How does a small protein grip a surface where charged arginines, greasy leucines and an exposed stretch of backbone lie side by side? That is the problem posed by our target, a VapC family toxin from a type II toxin-antitoxin system of Cyanophyceae. Every structure and binding outcome here is computed, and none is measured.

Here is the target: MIGKDRQALVRVETLYLETSILGYLTARSTPNPIVTANIEVTKEWWRSRRSAFEIYVSRAVLNEVSRGDAEMAALRLDFIRGFRLLGIDRSVEELAARFLLETNLPPKAEIDALHIATATVHRMNYLLTWNCKHIANATIGRKLRQISLDLGYELPIICTPYELLAE

And here is our first parent, a 70-residue minibinder: MTPQERFLEELARQAEPEELLALFDEGDFDWNAFDRVFVNKGGVITAEEYQALAQYFRESPEFREFLRQQ

Modelled complex:
């Protein structure tokens, strides 16, 4: 009894924070009510739920948030300054290439595939994103899961902030 | 010893000198090579530390000389 209970010790779930989340955290007001709701949900998750996770980013996230207007880039960088980086090694690059080839993602989605592969190779529990075109897409997700299983990985749970607001 | 110097010593202990020198080919830091060497050697780094190292490497030819001596 005692030895089995030690394996049930509380573990902090791991989360890969994809770049689009930072865009919503720093977004300015907009008249679009759908975008406004997404901004509000993202800010609520950040305020109330982020401490429940061990949050990681990668060099790909760092490169993306560093682009554009210097003042806005500094704001995005400030949100992630304390998060640990996951390495983008050969295994990540190979998996990303397989994702691109086998899911019919367009060549312009190369960085999106890299985000998914990074989170997968490093065995993250969650991948948090607003990129529903190329990342949080149910049709693509089925193929991503099968490709990951074939190579000995488990695809993270890919979700938006809506899905992680509740405990 | 500064956090940068401690990190550099850890990296130098785990990577071959040729691998470390390749990180700075022609004055540009090769982040792909850094990821290979660092990830495979067990280093843990935050986004803030990564950016500070990147700036340090770009601004300090002394770092390249330090690596060459390892």

The binder meets the target through helix 3, helix 4 and the loop between them. All substitutions are in the binder, and a candidate becomes the parent only by outranking it.

We begin with F34L and N40Q in helix 3, and the candidate ranks lower. Neither original residue touches the target steadily, and the candidate cannot be placed reliably, so contacts offer no explanation.

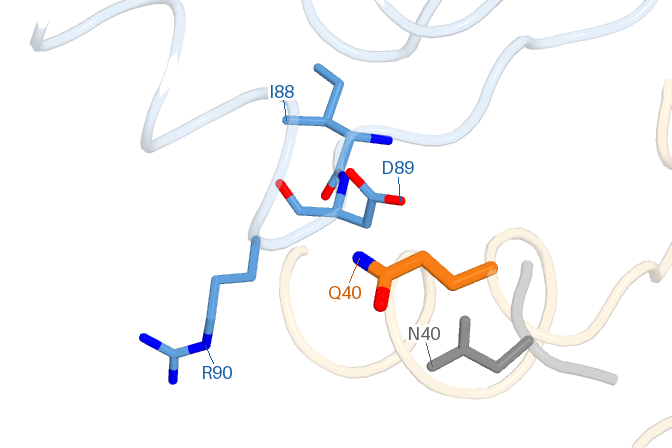
N40Q near target Ile88, Asp89 and Arg90, with the old side chain gray, the new one orange and target residues blue. These views use one predicted model apiece and draw its polar contacts as dashes; the description keeps to bonds found in a majority of the models.

N32M in helix 3 with E48D in helix 4 leaves computed binding about level. Methionine gives up Asn32's hydrogen bond to target Arg59. Aspartate, shorter than glutamate but equally charged, keeps the salt bridge to target Arg81 and hydrogen-bonds to the Gly82 backbone.

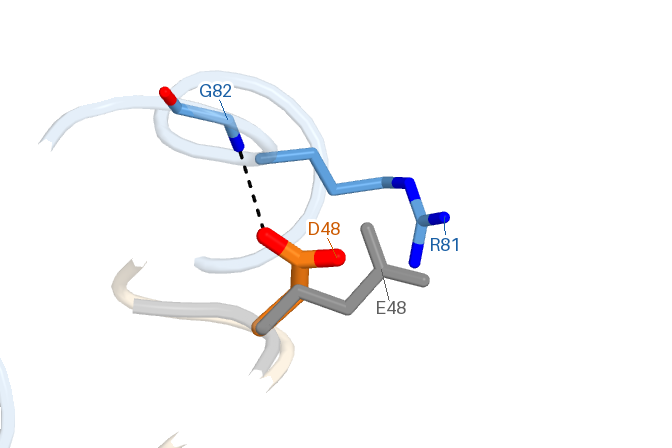
E48D beside target Arg81 and Gly82.

Combining I45V in the loop with E48V and Y50V in helix 4 is predicted to destabilize the complex. No dependable pose emerges, but valine cannot replace Glu48's salt bridge, and it is probably too small to cover target Arg59, Leu62 and Leu85 as Tyr50 does.

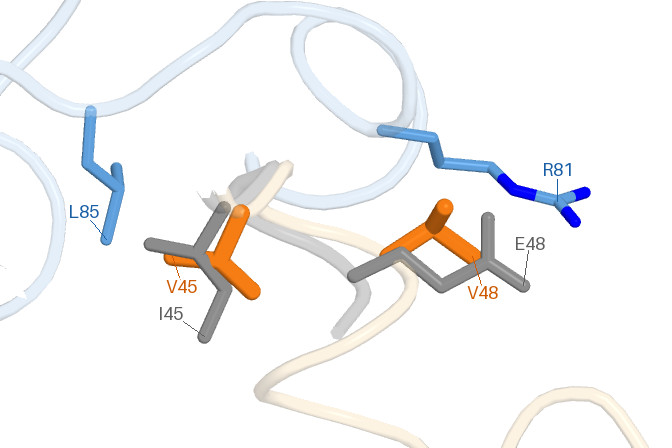
I45V and E48V with target Arg81 and Leu85.

With I45D and E48K, computed binding goes down. The parent's Ile45 pairs backbone to backbone with target Leu85, while Glu48 attracts target Arg81. The new arrangement is uncertain, though an acid near leucine and a lysine facing arginine could both be costly.

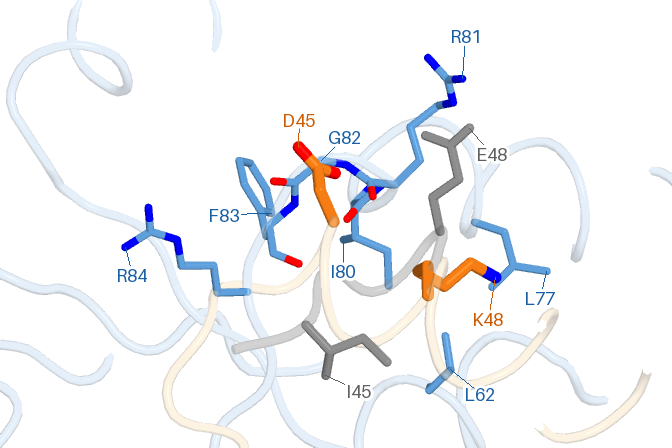
E48K and I45D laid onto the parent's pose, near target Arg81, Phe83 and Arg84.

Next come W31Y and D35W in helix 3, with Q51W in helix 4. This candidate ranks lower and has no clear placement. Asp35 normally holds target Arg59 by charge and the Ile88 backbone by a hydrogen bond, a double role tryptophan is ill suited to. A second tryptophan may crowd target Leu62 and Leu77, where Gln51 rests.

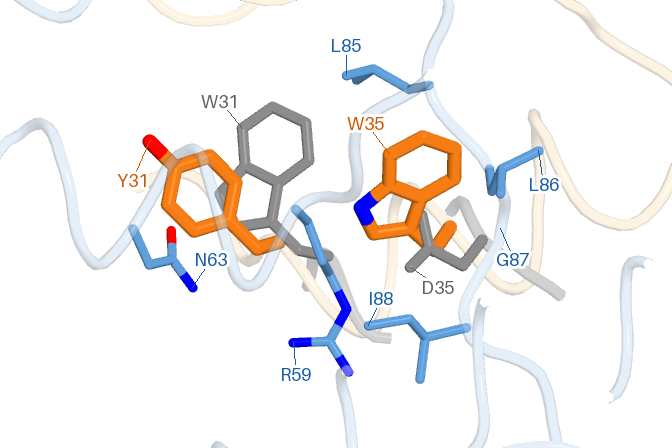
D35W and W31Y near target Arg59 and Ile88.

Pairing W31S with E48V sends computed binding down. Trp31 only grazes target Arg59, so losing Glu48's charge opposite target Arg81 is the likelier cause, although without a trustworthy pose that remains an inference.

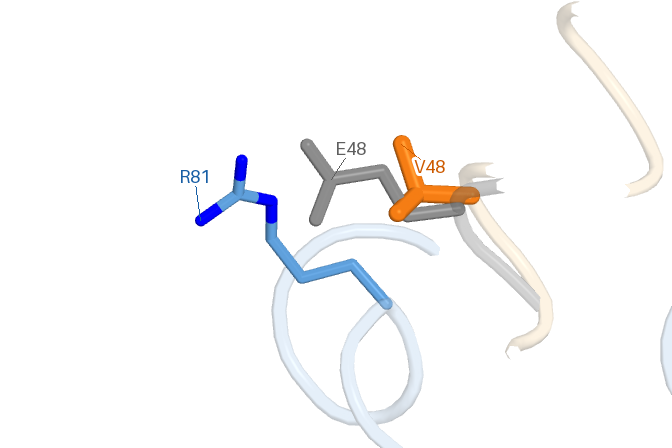
E48V beside target Arg81.

Now take W31K with two loop substitutions, V44S and T46W. Together they are predicted to destabilize the complex, and its geometry is unresolved. In the parent, Val44 rests on target Arg84, and Thr46 on target Gly82 and Phe83. Serine offers less surface, and tryptophan may not fit so near the target's backbone.

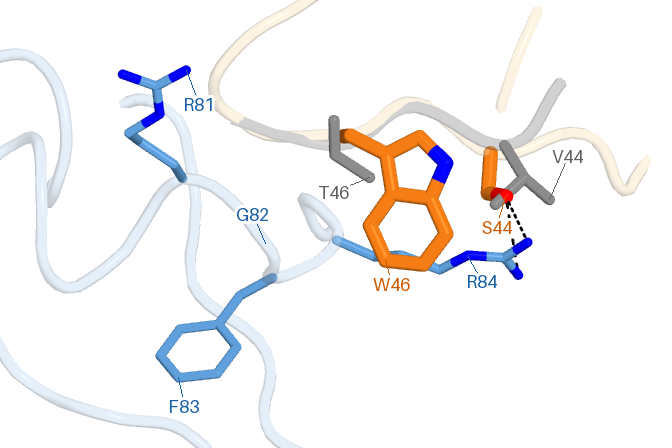
T46W and V44S along target Gly82, Phe83 and Arg84.

L11Q and A12I in helix 1, with D28E in the loop before helix 3, rank higher and give us a new parent. None of these positions touches the target steadily, before or after. Elsewhere, binder Trp31 gains a backbone hydrogen bond to target Arg59, Asn32 bonds to target Glu93, and Val39 settles against target Leu85. Glu48's salt bridge disappears, as does Ala47's contact with target Ile80. The benefit seems indirect, perhaps a shift in how helix 3 sits.

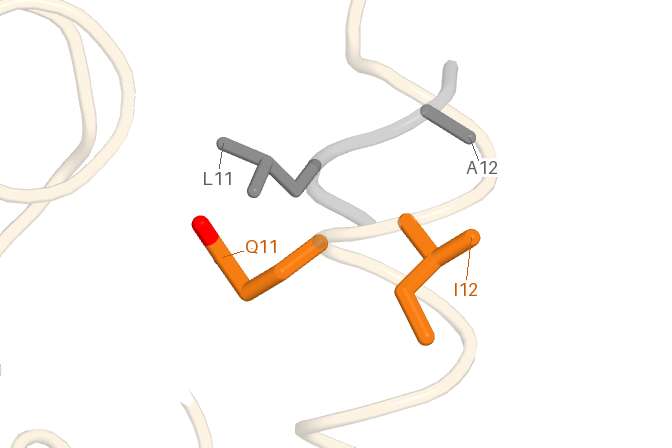
L11Q and A12I, with the old binder laid onto the new pose and no target residue close enough to draw.

On this parent we try W31G, N32T and Y50F, and computed binding goes down sharply, leaving no credible pose. Glycine removes the ring lying against target Arg59 and may loosen the helix. Threonine may not span target Arg59 and Glu93 as Asn32 does. Position 50 loses only a hydroxyl, whose contribution we cannot separate.

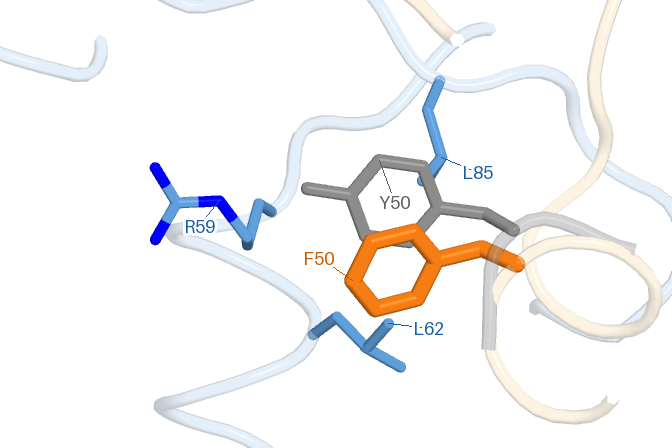
Y50F among target Arg59, Leu62 and Leu85.

D35E and V39I each add one carbon to helix 3, and the candidate ranks lower. Glu35 keeps the bonds to target Arg59 and Ile88, but Ile39 touches only target Leu85, where valine also reached Leu86 and Gly87. Hydrogen bonds vanish from binder Trp31 to target Arg59, and from binder Asn40 to target Gly87 and Asp89. The extra bulk plausibly nudges the helix out of place.

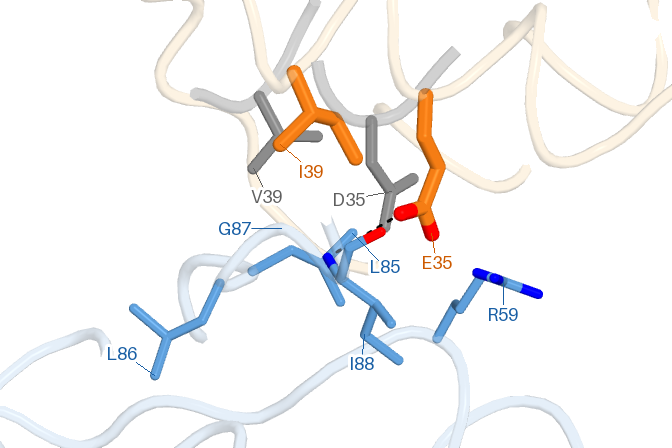
D35E and V39I facing target Arg59 and Leu85 through Ile88.

With W31Y, I45V and Q51R, the ranking is essentially unchanged, so the parent stays. Tyr31 contacts target Arg59 much as tryptophan does. Val45 preserves the backbone bond to target Leu85 and adds contact with Arg84. Arg51 leaves target Leu62 and merely brushes Leu77, while binder Glu48 recovers its salt bridge. Gains and losses may cancel.

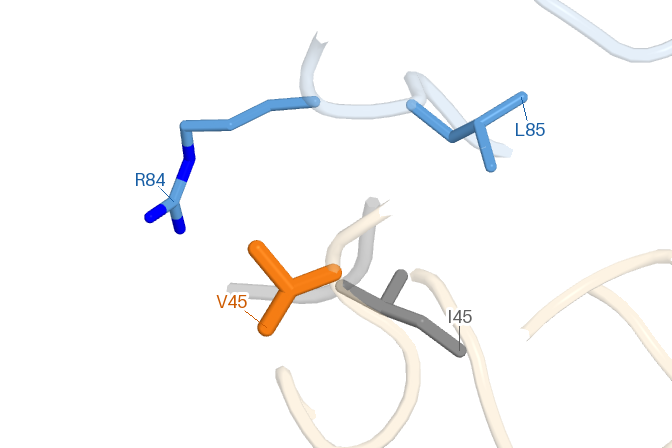
I45V beside target Arg84 and Leu85.

Q4E in helix 1 and F34L in helix 3 are predicted to stabilize the complex, and both carry forward. Neither position makes a lasting target contact in either form, so the interface does not explain the gain.

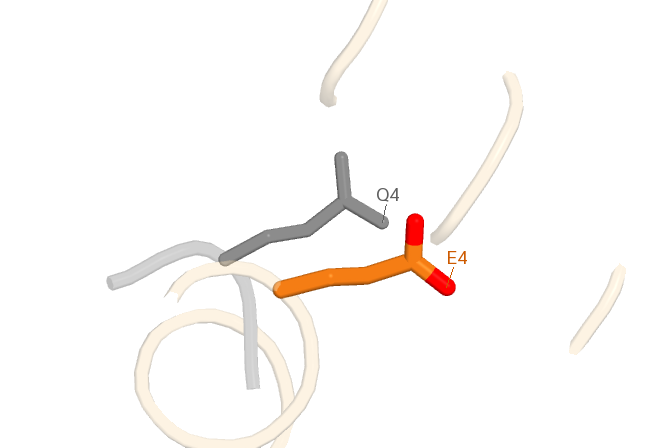
Q4E, with no target residue close enough to draw.

What about N32Q, D35M and Q51V? The candidate ranks far lower and cannot be positioned with confidence. Methionine can reproduce neither Asp35's salt bridge to target Arg59 nor its strong acceptance of a backbone hydrogen bond. That seems a likely cause, though Asn32's hydrogen bonds and Gln51's contact with target Leu62 are also at stake.

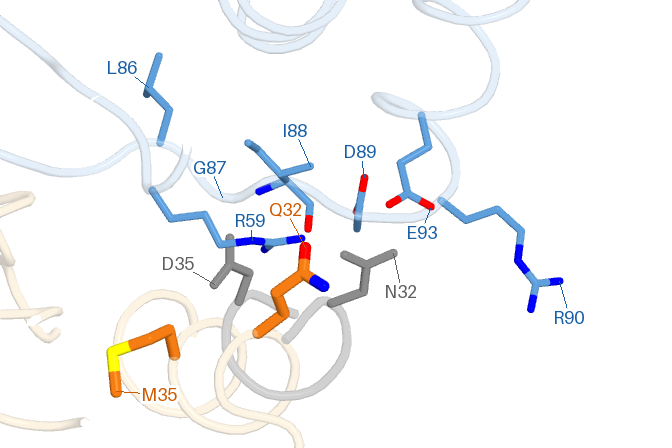
N32Q and D35M laid onto the parent's pose, near target Arg59, Ile88 and Glu93.

L8I in helix 1, together with N40Q, brings computed binding down. Position 8 makes no steady target contact. Asn40 hydrogen-bonds to target Asp89 and the Gly87 backbone, whereas the longer glutamine just leans on them and bonds to the Ile88 backbone. Binder Trp31 also lets go of target Arg59. Both candidates carrying N40Q rank lower, suggesting that the amide's reach matters.

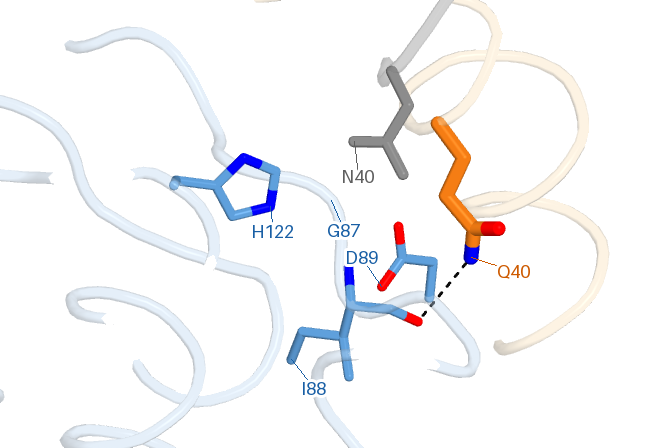
N40Q near target Gly87, Ile88 and Asp89.

G42S in helix 3 and V44E in the loop send computed binding up, and this candidate becomes the parent. Where valine simply rested on target Arg84, glutamate forms a salt bridge. Position 42 stays out of steady contact, so the charge pair is the natural explanation, although replacing glycine might also firm up the helix.

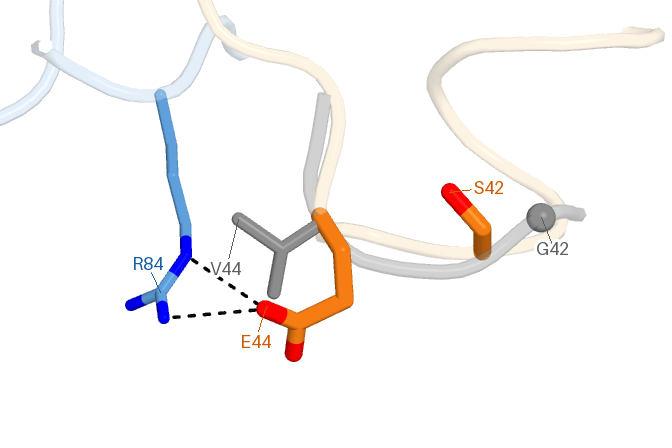
V44E and G42S with target Arg84.

N32M and V39H in helix 3, plus A47F in helix 4, are predicted to destabilize the complex severely, and no reliable pose remains. Ala47 nestles against target Leu62 and Arg81 while bonding backbone to backbone with Phe83, so a phenyl ring probably lacks room. Methionine also removes Asn32's amide, and histidine puts a polar ring where Val39 meets the target's leucines.

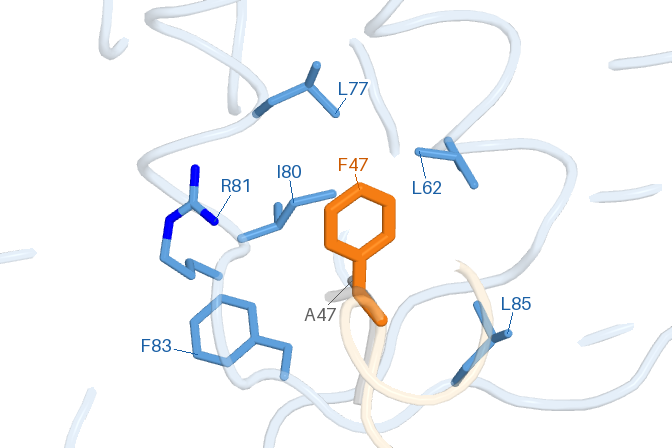
A47F among target Leu62, Arg81, Phe83 and Leu85.

With V39Y and N40A, the candidate ranks far lower. Its placement is uncertain, but tyrosine likely overfills Val39's spot against target Leu85, Leu86 and Gly87, and alanine cannot make Asn40's side-chain hydrogen bonds.

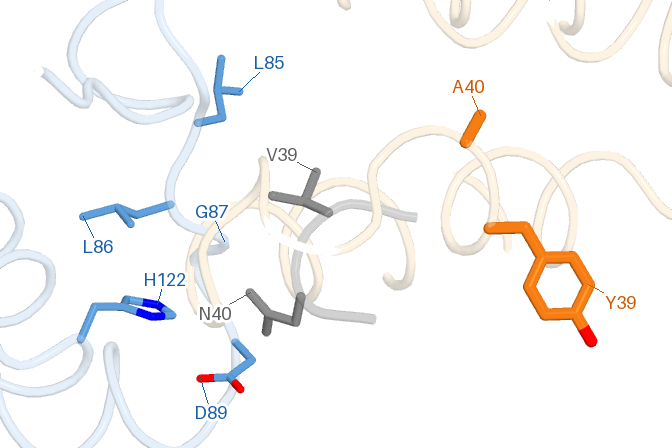
V39Y and N40A laid onto the parent's pose, near target Leu85, Leu86, Gly87 and Asp89.

The best design therefore carries Q4E, L11Q, A12I, D28E, F34L, G42S and V44E. It ranks far higher than the start, and its interface is predicted with confidence.

Its sequence is: MTPEERFLEEQIRQAEPEELLALFDEGEFDWNALDRVFVNKSGEITAEEYQALAQYFRESPEFREFLRQQ

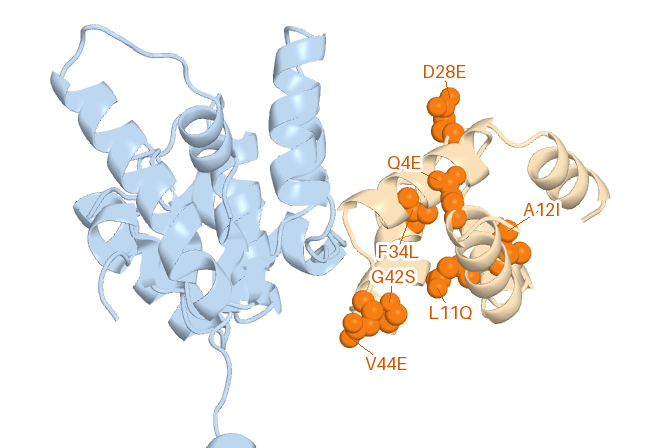
The final complex, with the target pale blue, the binder pale orange and side chains that differ from the start as orange spheres.

So what does this target want? Because substitutions came in groups, our answer is inferred. The predictions favor acids facing its arginines, with binder Asp35 at target Arg59 and Glu44 at target Arg84, and probably an acid at 48 near target Arg81. Along helix 3, they favor an aromatic ring at 31, short amides at 32 and 40, and a compact valine at 39. Binder residues 45, 47 and 48 bond backbone to backbone with the target, with a small alanine at 47 and Tyr50 covering target Leu62 and Leu85.

They disfavor extra bulk at 35, 39 and 47, a longer amide at 40, and loss of the negative charge at 35 or 48. And they reward looking beyond the interface, since most of the substitutions carried forward make no steady contact with the target.